# Tuning a minibinder against a Bacteroidales HU protein

The starting design is an 88-residue minibinder that sits against an HU family DNA-binding protein from Bacteroidales, using two helices and a sheet.

Target sequence: MDNKTLIDNLSRRLDVSRDTVVALIDGLAKTVGECGAELDSVAIPSFGTFEPRKRLERVALHPATGKRLLVPPKIVMTFKPSVSLKQKIRNGE

Starting binder: SREIRQLRRFLKRLENNANKAGRGLPGFSFRAEFIEDKDDSEKSYFEYILRAGDKVRIYRAYFSGSILDADGKPATEMLEILMYEAYQ

Modelled complex:
């Protein structure tokens, strides 16, 4: 599901503007990013867990030049949904 | 406990960041709070209050797994917003 479709669906279901939905998503993304930068895990019962993960340093090839590039490590946040949340999402589709 | 302090810290950041992102939208405000039931943890819940223009949306996400609106009806819309970035 792409971003536009999700935002449209949420705007319709909440009966609020698309800009309101975007503001909520932006606030969540910023919050998750801040927790990841601090290496904090957040477990939300009946919803899931946001866990920071390091993506390892790797070597890649520059698509235009073929030169070897060192891609630095970065921290990403991953989300592990709870069983009860997975059931609710499946039923709500 | 430590888990509850982390949850409250997360919710406060979420509240602040959503309100920053919604600054300038008519009538926008967002609150997020954890309400603890010390006798039965399954009765503890998150309460989310979204105001947008003249509309108010209230959700309670219980530790039992129930997610209800202000009328006690099942509501999953806030969970979908929270999951949006997790599927990126």
């Amino acid at each position: 599901m792409d971003n536009k479709t999700l935002i449209d669906n949420l705007s319709r279901r909440l009966d609020v503007s698309r800009d309101t939905v975007v503001a909520l998503i932006d606030g969540l993304a910023k919050t998750v990013g801040e927790c990841g930068a601090e290496l904090d895990s957040v477990a939300i019962p009946s919803f899931g867990t946001f866990e920071p993960r390091k993506r390892l340093e790797r070597v890649a090839l520059h698509p235009a030049t073929g030169k070897r590039l060192l891609v630095p490590p970065k921290i990403v946040m991953t989300f592990k949904p709870s069983v009860s949340l997975k059931q609710k999402i499946r039923n709500g589709e | 406990s430590r888990e509850i302090r982390q949850l409250r810290r997360f919710l406060k950041r979420l509240e602040n960041n959503a309100n920053k992102a919604g600054r300038g939208l008519p009538g926008f405000s967002f609150r997020a709070e954890f309400i603890e039931d010390k006798d039965d943890s399954e009765k503890s819940y998150f309460e989310y209050i979204l105001r947008a223009g003249d509309k108010v949306r209230i959700y309670r996400a219980y530790f039992s797994g129930s997610i209800l609106d202000a009328d006690g009806k099942p509501a999953t819309e806030m969970l979908e917003i929270l999951m949006y970035e997790a599927y990126q």

The binder's first helix runs past target G27, T31 and E34, its sheet covers target L14 to L24, and its second helix reaches target L10, L28 and F47. All structures here, and all calls on whether an edit helps or hurts, are computed rather than measured. Each round edits the parent sequence, meaning the best design so far.

## Round 1: L79D and L82P

Against the target, the L79D/L82P form is predicted to perform worse than the parent sequence. In the second helix, L79 touches target F47 and L85, and L82 touches target L28. The variant cannot be placed reliably. Proline may disrupt the helix, and aspartate may suit these greasy neighbours poorly.

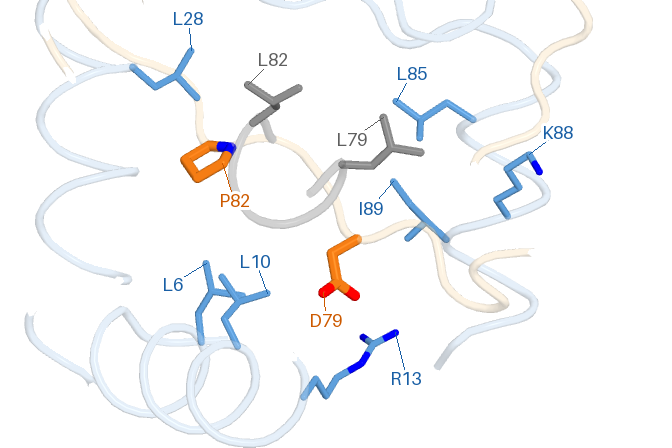
L79D and L82P overlaid on the parent pose, with old side chains gray, new ones orange, and target residues, including L28, L85 and K88, blue. Only one of the repeated predictions is pictured each time, with dashes for its possible hydrogen bonds; the text counts only contacts that most of the models share.

## Round 2: E77V

With E77V, predicted binding is essentially unaffected, so the parent sequence stays. Second-helix E77 lies against target R13 and L14. Valine makes no lasting contact, but binder M78 picks up target L14, which may compensate.

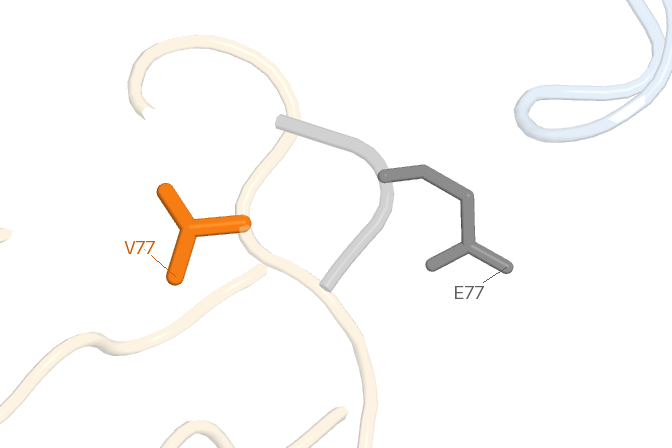
E77V, with the old binder overlaid on the new pose and no target residue near enough to draw.

## Round 3: F10I and A18G

So, F10I/A18G versus the parent sequence: the variant is predicted to bind far more weakly. In the first helix, F10 nestles among target T31, C35, V42 and F50, while A18 only grazes the target. No dependable pose emerges. Isoleucine probably underfills the ring's space, and glycine may loosen the helix.

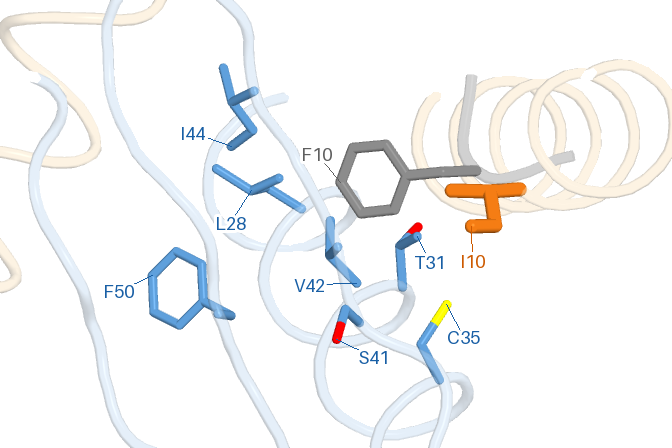
F10I among target T31, C35, V42 and F50.

## Round 4: L14A and N17Y

Following L14A and N17Y, the target is expected to be bound far less well than by the parent sequence. First-helix L14 covers target L28, and N17 hydrogen-bonds to target T31 and E34. The variant's placement is uncertain, but alanine removes hydrophobic bulk and tyrosine is probably too long to reproduce those bonds.

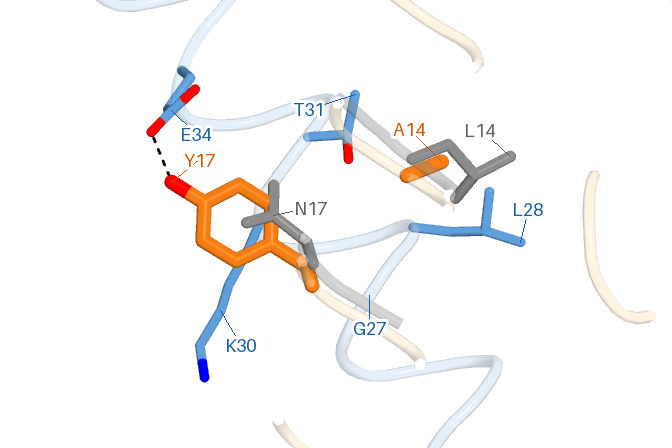
L14A and N17Y beside target L28, T31 and E34.

## Round 5: G65Q and Y84I

The predicted binding change for G65Q with Y84I is negligible, and neither is kept. Strand position 65 remains at the interface's fringe. Second-helix Y84 hydrogen-bonds to target N3 and touches target L6 and I25, all of which isoleucine gives up. The pose shifts, and the contacts do not explain the tie.

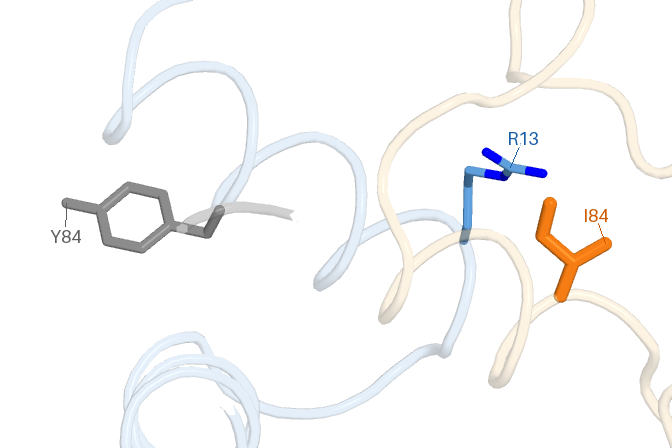
Y84I with target R13, the old binder overlaid on the new pose.

## Round 6: S64N and Y87F

The S64N/Y87F form is predicted to perform on a par with the parent sequence, which stays. Loop residue 64 skims target S46 either way. Second-helix Y87 has no stable partner, whereas phenylalanine reaches target F50. Losses elsewhere, including binder I81 against target L24, may cancel that gain.

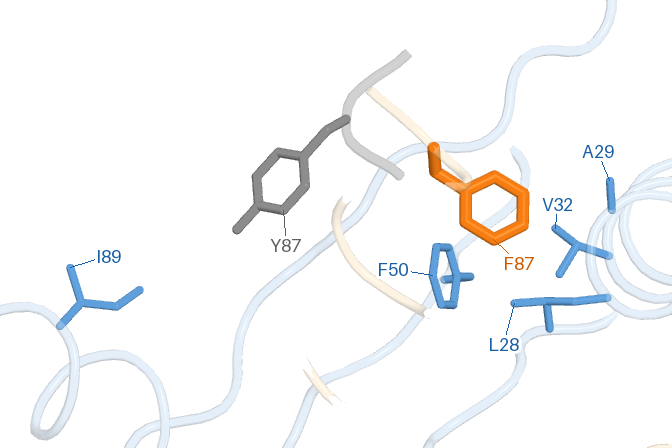
Y87F near target V32, F50 and I89.

## Round 7: L50K and L79V

With L50K and L79V, predicted binding suffers badly. Strand residue L50 rests on target T20 and L24, where lysine would probably bury a charge. Valine also shortens the side chain facing target F47 and L85. No trustworthy pose results, and the two effects cannot be separated.

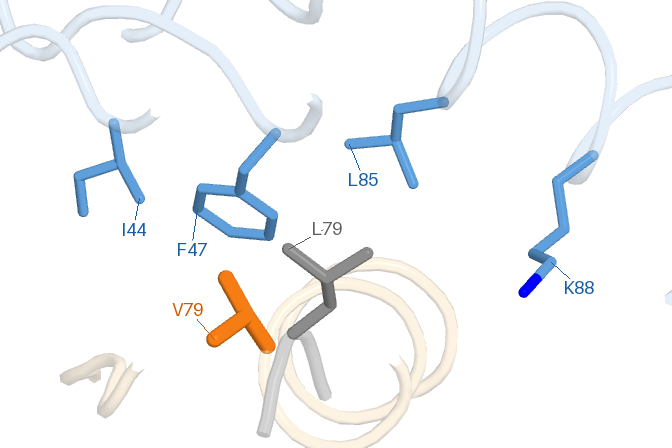
L79V near target F47, L85 and K88.

## Round 8: E77G and Y87W

So, E77G/Y87W versus the parent sequence: they bind about equally in the model, and neither edit is kept. Tryptophan gives position 87 a contact with target F79. Glycine drops target R13 and L14, and binder T76 and E80 lose their polar links to target R13, plausibly making an even trade.

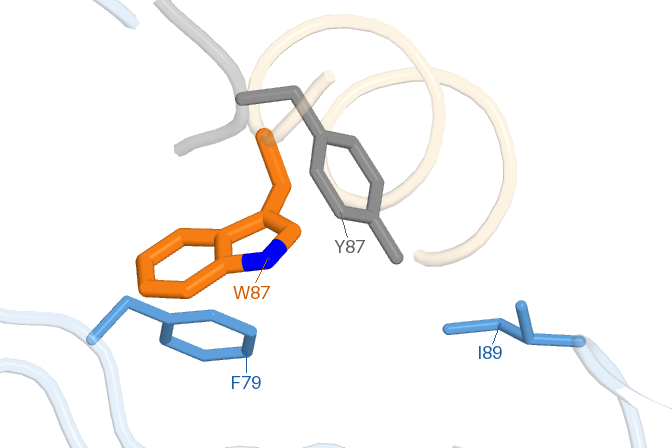
Y87W beside target F79 and I89.

## Round 9: E85V

Following E85V, the target is expected to be bound far better than by the parent sequence. Second-helix E85 lies against target I25 and A29, a nonpolar setting for a carboxylate. Valine meets target L28 and A29, and binder A86 gains target F50. The likely benefit is swapping a charge that is costly to bury for a compact hydrophobic group. E85V carries forward.

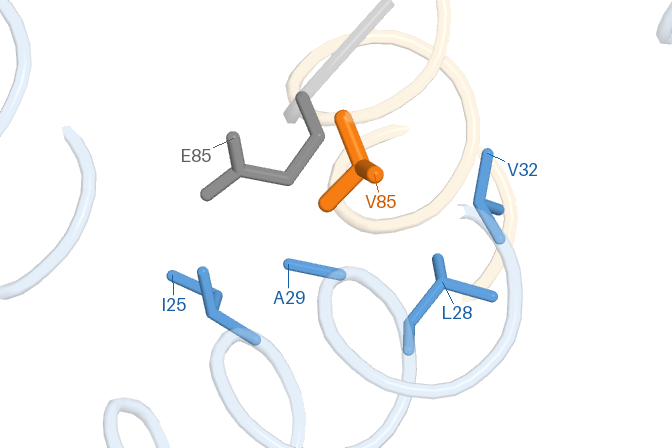
E85V among target I25, L28, A29 and V32.

## Round 10: F63N and L82F

The predicted change for F63N with L82F is an increase in binding, and both carry forward. Loop residue 63 keeps its contact with target P45 and its backbone hydrogen bond to target S46. F82 touches target L28 and F47 as leucine does, while binder F10 gains target L28, V32 and C35. The larger ring may fill the interface better, though neither edit is tested alone.

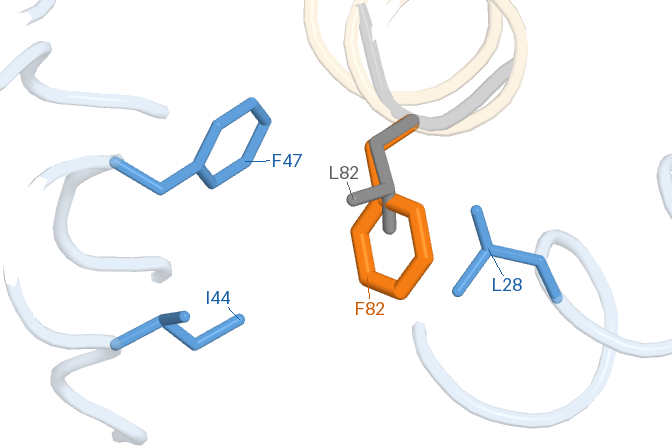
L82F against target L28, I44 and F47.

## Round 11: A52H and M83W

The A52H/M83W form is predicted to perform far worse than the parent sequence. Strand position 52 still touches target V16. In the second helix, tryptophan keeps methionine's partners, target L85 and I89, and adds target F79. However, binder F10 loses target L28 and V32, and binder A86 loses target F47, suggesting that the added bulk disturbs the fit elsewhere.

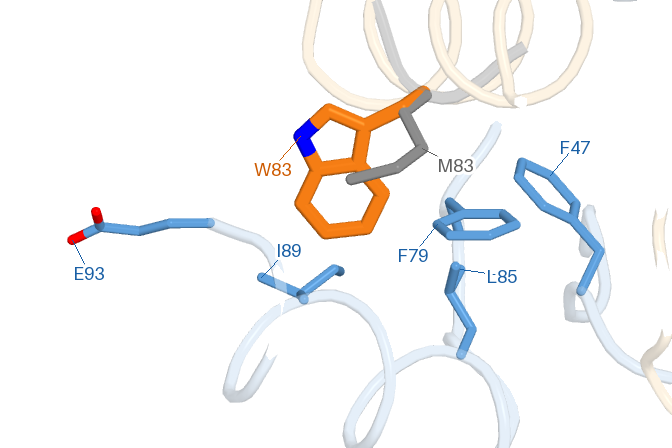
M83W among target F47, F79, L85 and I89.

## Round 12: N63E

With N63E, predicted binding suffers. Glutamate retains both the contact with target P45 and the backbone bond to target S46, so the contacts do not explain the drop. A negative charge may be unwelcome in this loop.

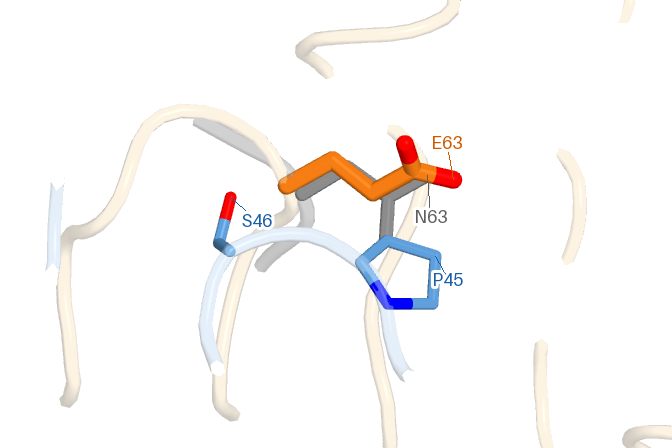
N63E beside target P45 and S46.

## Round 13: A18S and Y87V

So, A18S/Y87V versus the parent sequence: the variant is predicted to bind more weakly. Serine, like alanine, only brushes the surface around target A23 and G27. Binder Y87 by now leans on target F79, which valine fails to reach, and binder N63 also loses its bond to target S46. Either the missing ring or the new hydroxyl could be responsible.

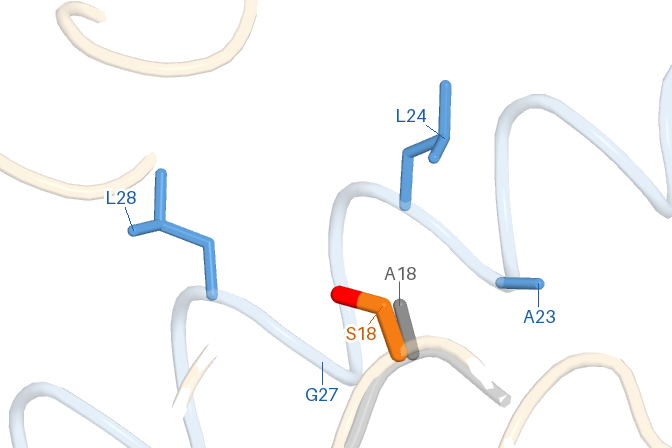
A18S near target A23, L24, G27 and L28.

## Round 14: F10V and L79K

Following F10V and L79K, the target is expected to be held far more weakly than by the parent sequence. Binder F10 spans target L28, T31, V32, C35, V42 and I44, of which valine keeps only C35. Lysine preserves leucine's contact with target F47, so the lost ring is the likelier cause, although it is not isolated.

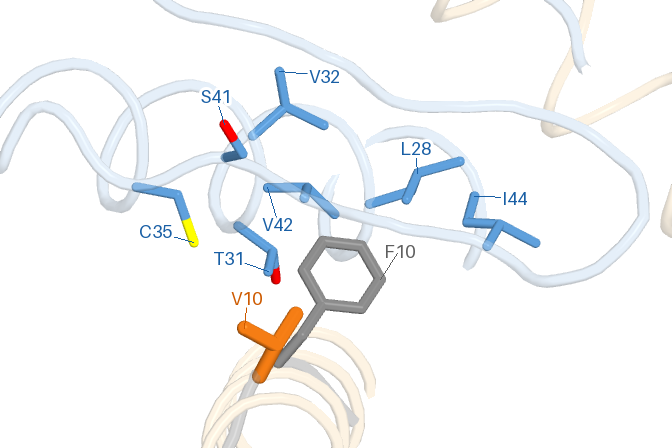
F10V among target L28, V32, C35 and I44.

## Round 15: A52N and A86W

The predicted change for A52N with A86W is a large decrease in binding. Second-helix A86 tucks against target F47, F50 and F79, probably leaving no room for tryptophan. Asparagine may also be a poorer partner for target V16. The variant has no reliable pose in which to check either idea.

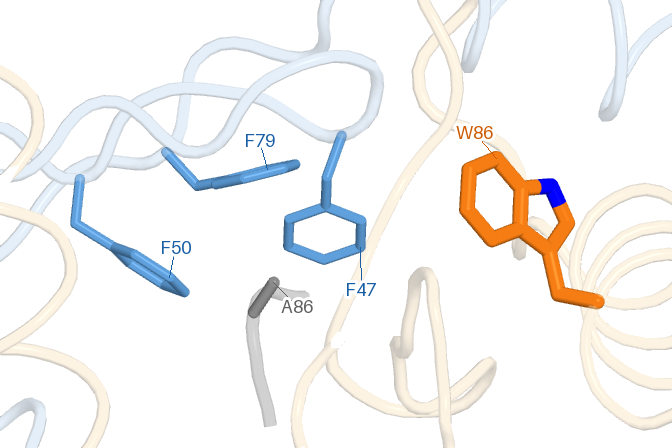
A86W overlaid on the parent pose beside target F47, F50 and F79.

## Round 16: R57L and E80A

The R57L/E80A form is predicted to perform worse than the parent sequence. Strand residue R57 forms a salt bridge with target D15 and hydrogen-bonds to the backbone of target L14, whereas leucine merely touches that L14. Alanine at second-helix position 80 removes a possible repulsion from target E93, but also the salt bridge to target R13. The lost charge pairs plausibly outweigh that relief.

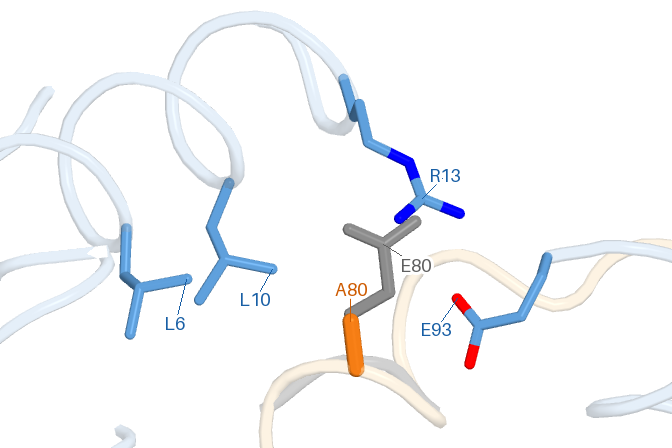
E80A near target L10, R13 and E93.

## Round 17: F46I and L79R

With F46I and L79R, predicted binding improves, and both carry forward. Strand residue F46 contacts target I44 and P45, while isoleucine hardly reaches target I44. Arginine keeps target F47 and adds target K88 despite their like charges, and binder G65 switches its backbone bond from target K88 to S46. These contacts do not clearly explain the gain.

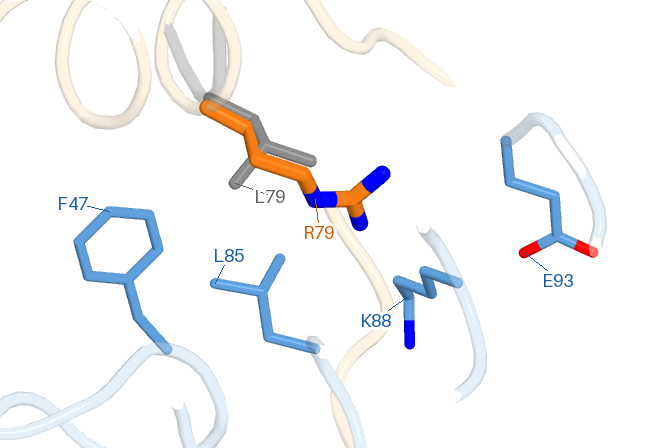
L79R near target F47, L85, K88 and E93.

## What this target wants

The best design overall carries F46I, F63N, L79R, L82F and E85V, and is predicted to bind far better than the start.

Final binder: SREIRQLRRFLKRLENNANKAGRGLPGFSFRAEFIEDKDDSEKSYIEYILRAGDKVRIYRAYNSGSILDADGKPATEMREIFMYVAYQ

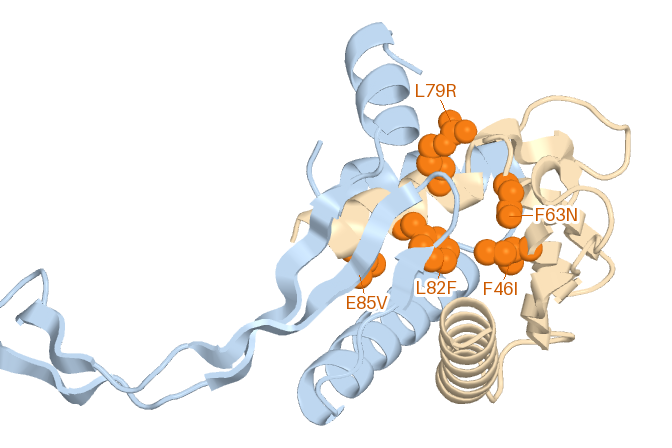
The final complex, with the target pale blue, the binder pale orange, and side chains that differ from the start as orange spheres.

The predictions favor hydrophobic side chains from both binder helices around target L28. The clearest evidence is at binder position 85, where valine far outperforms glutamate. Paired edits suggest keeping an aromatic ring at 10, leucines at 14 and 50, phenylalanine at 82, and a small residue at 86 facing the target's phenylalanines.

Around that core, the favored designs keep polar partners: binder N17 for target T31 and E34, binder R57 for the target L14 backbone, and binder E80 for target R13. Binder position 77 tolerates substitution, and 79 accepts arginine, at least alongside F46I.

The predictions argue against glutamate at binder positions 63 and 85. Less directly, they also warn against proline in the second helix, charge at 50, and extra bulk at 52, 83 or 86.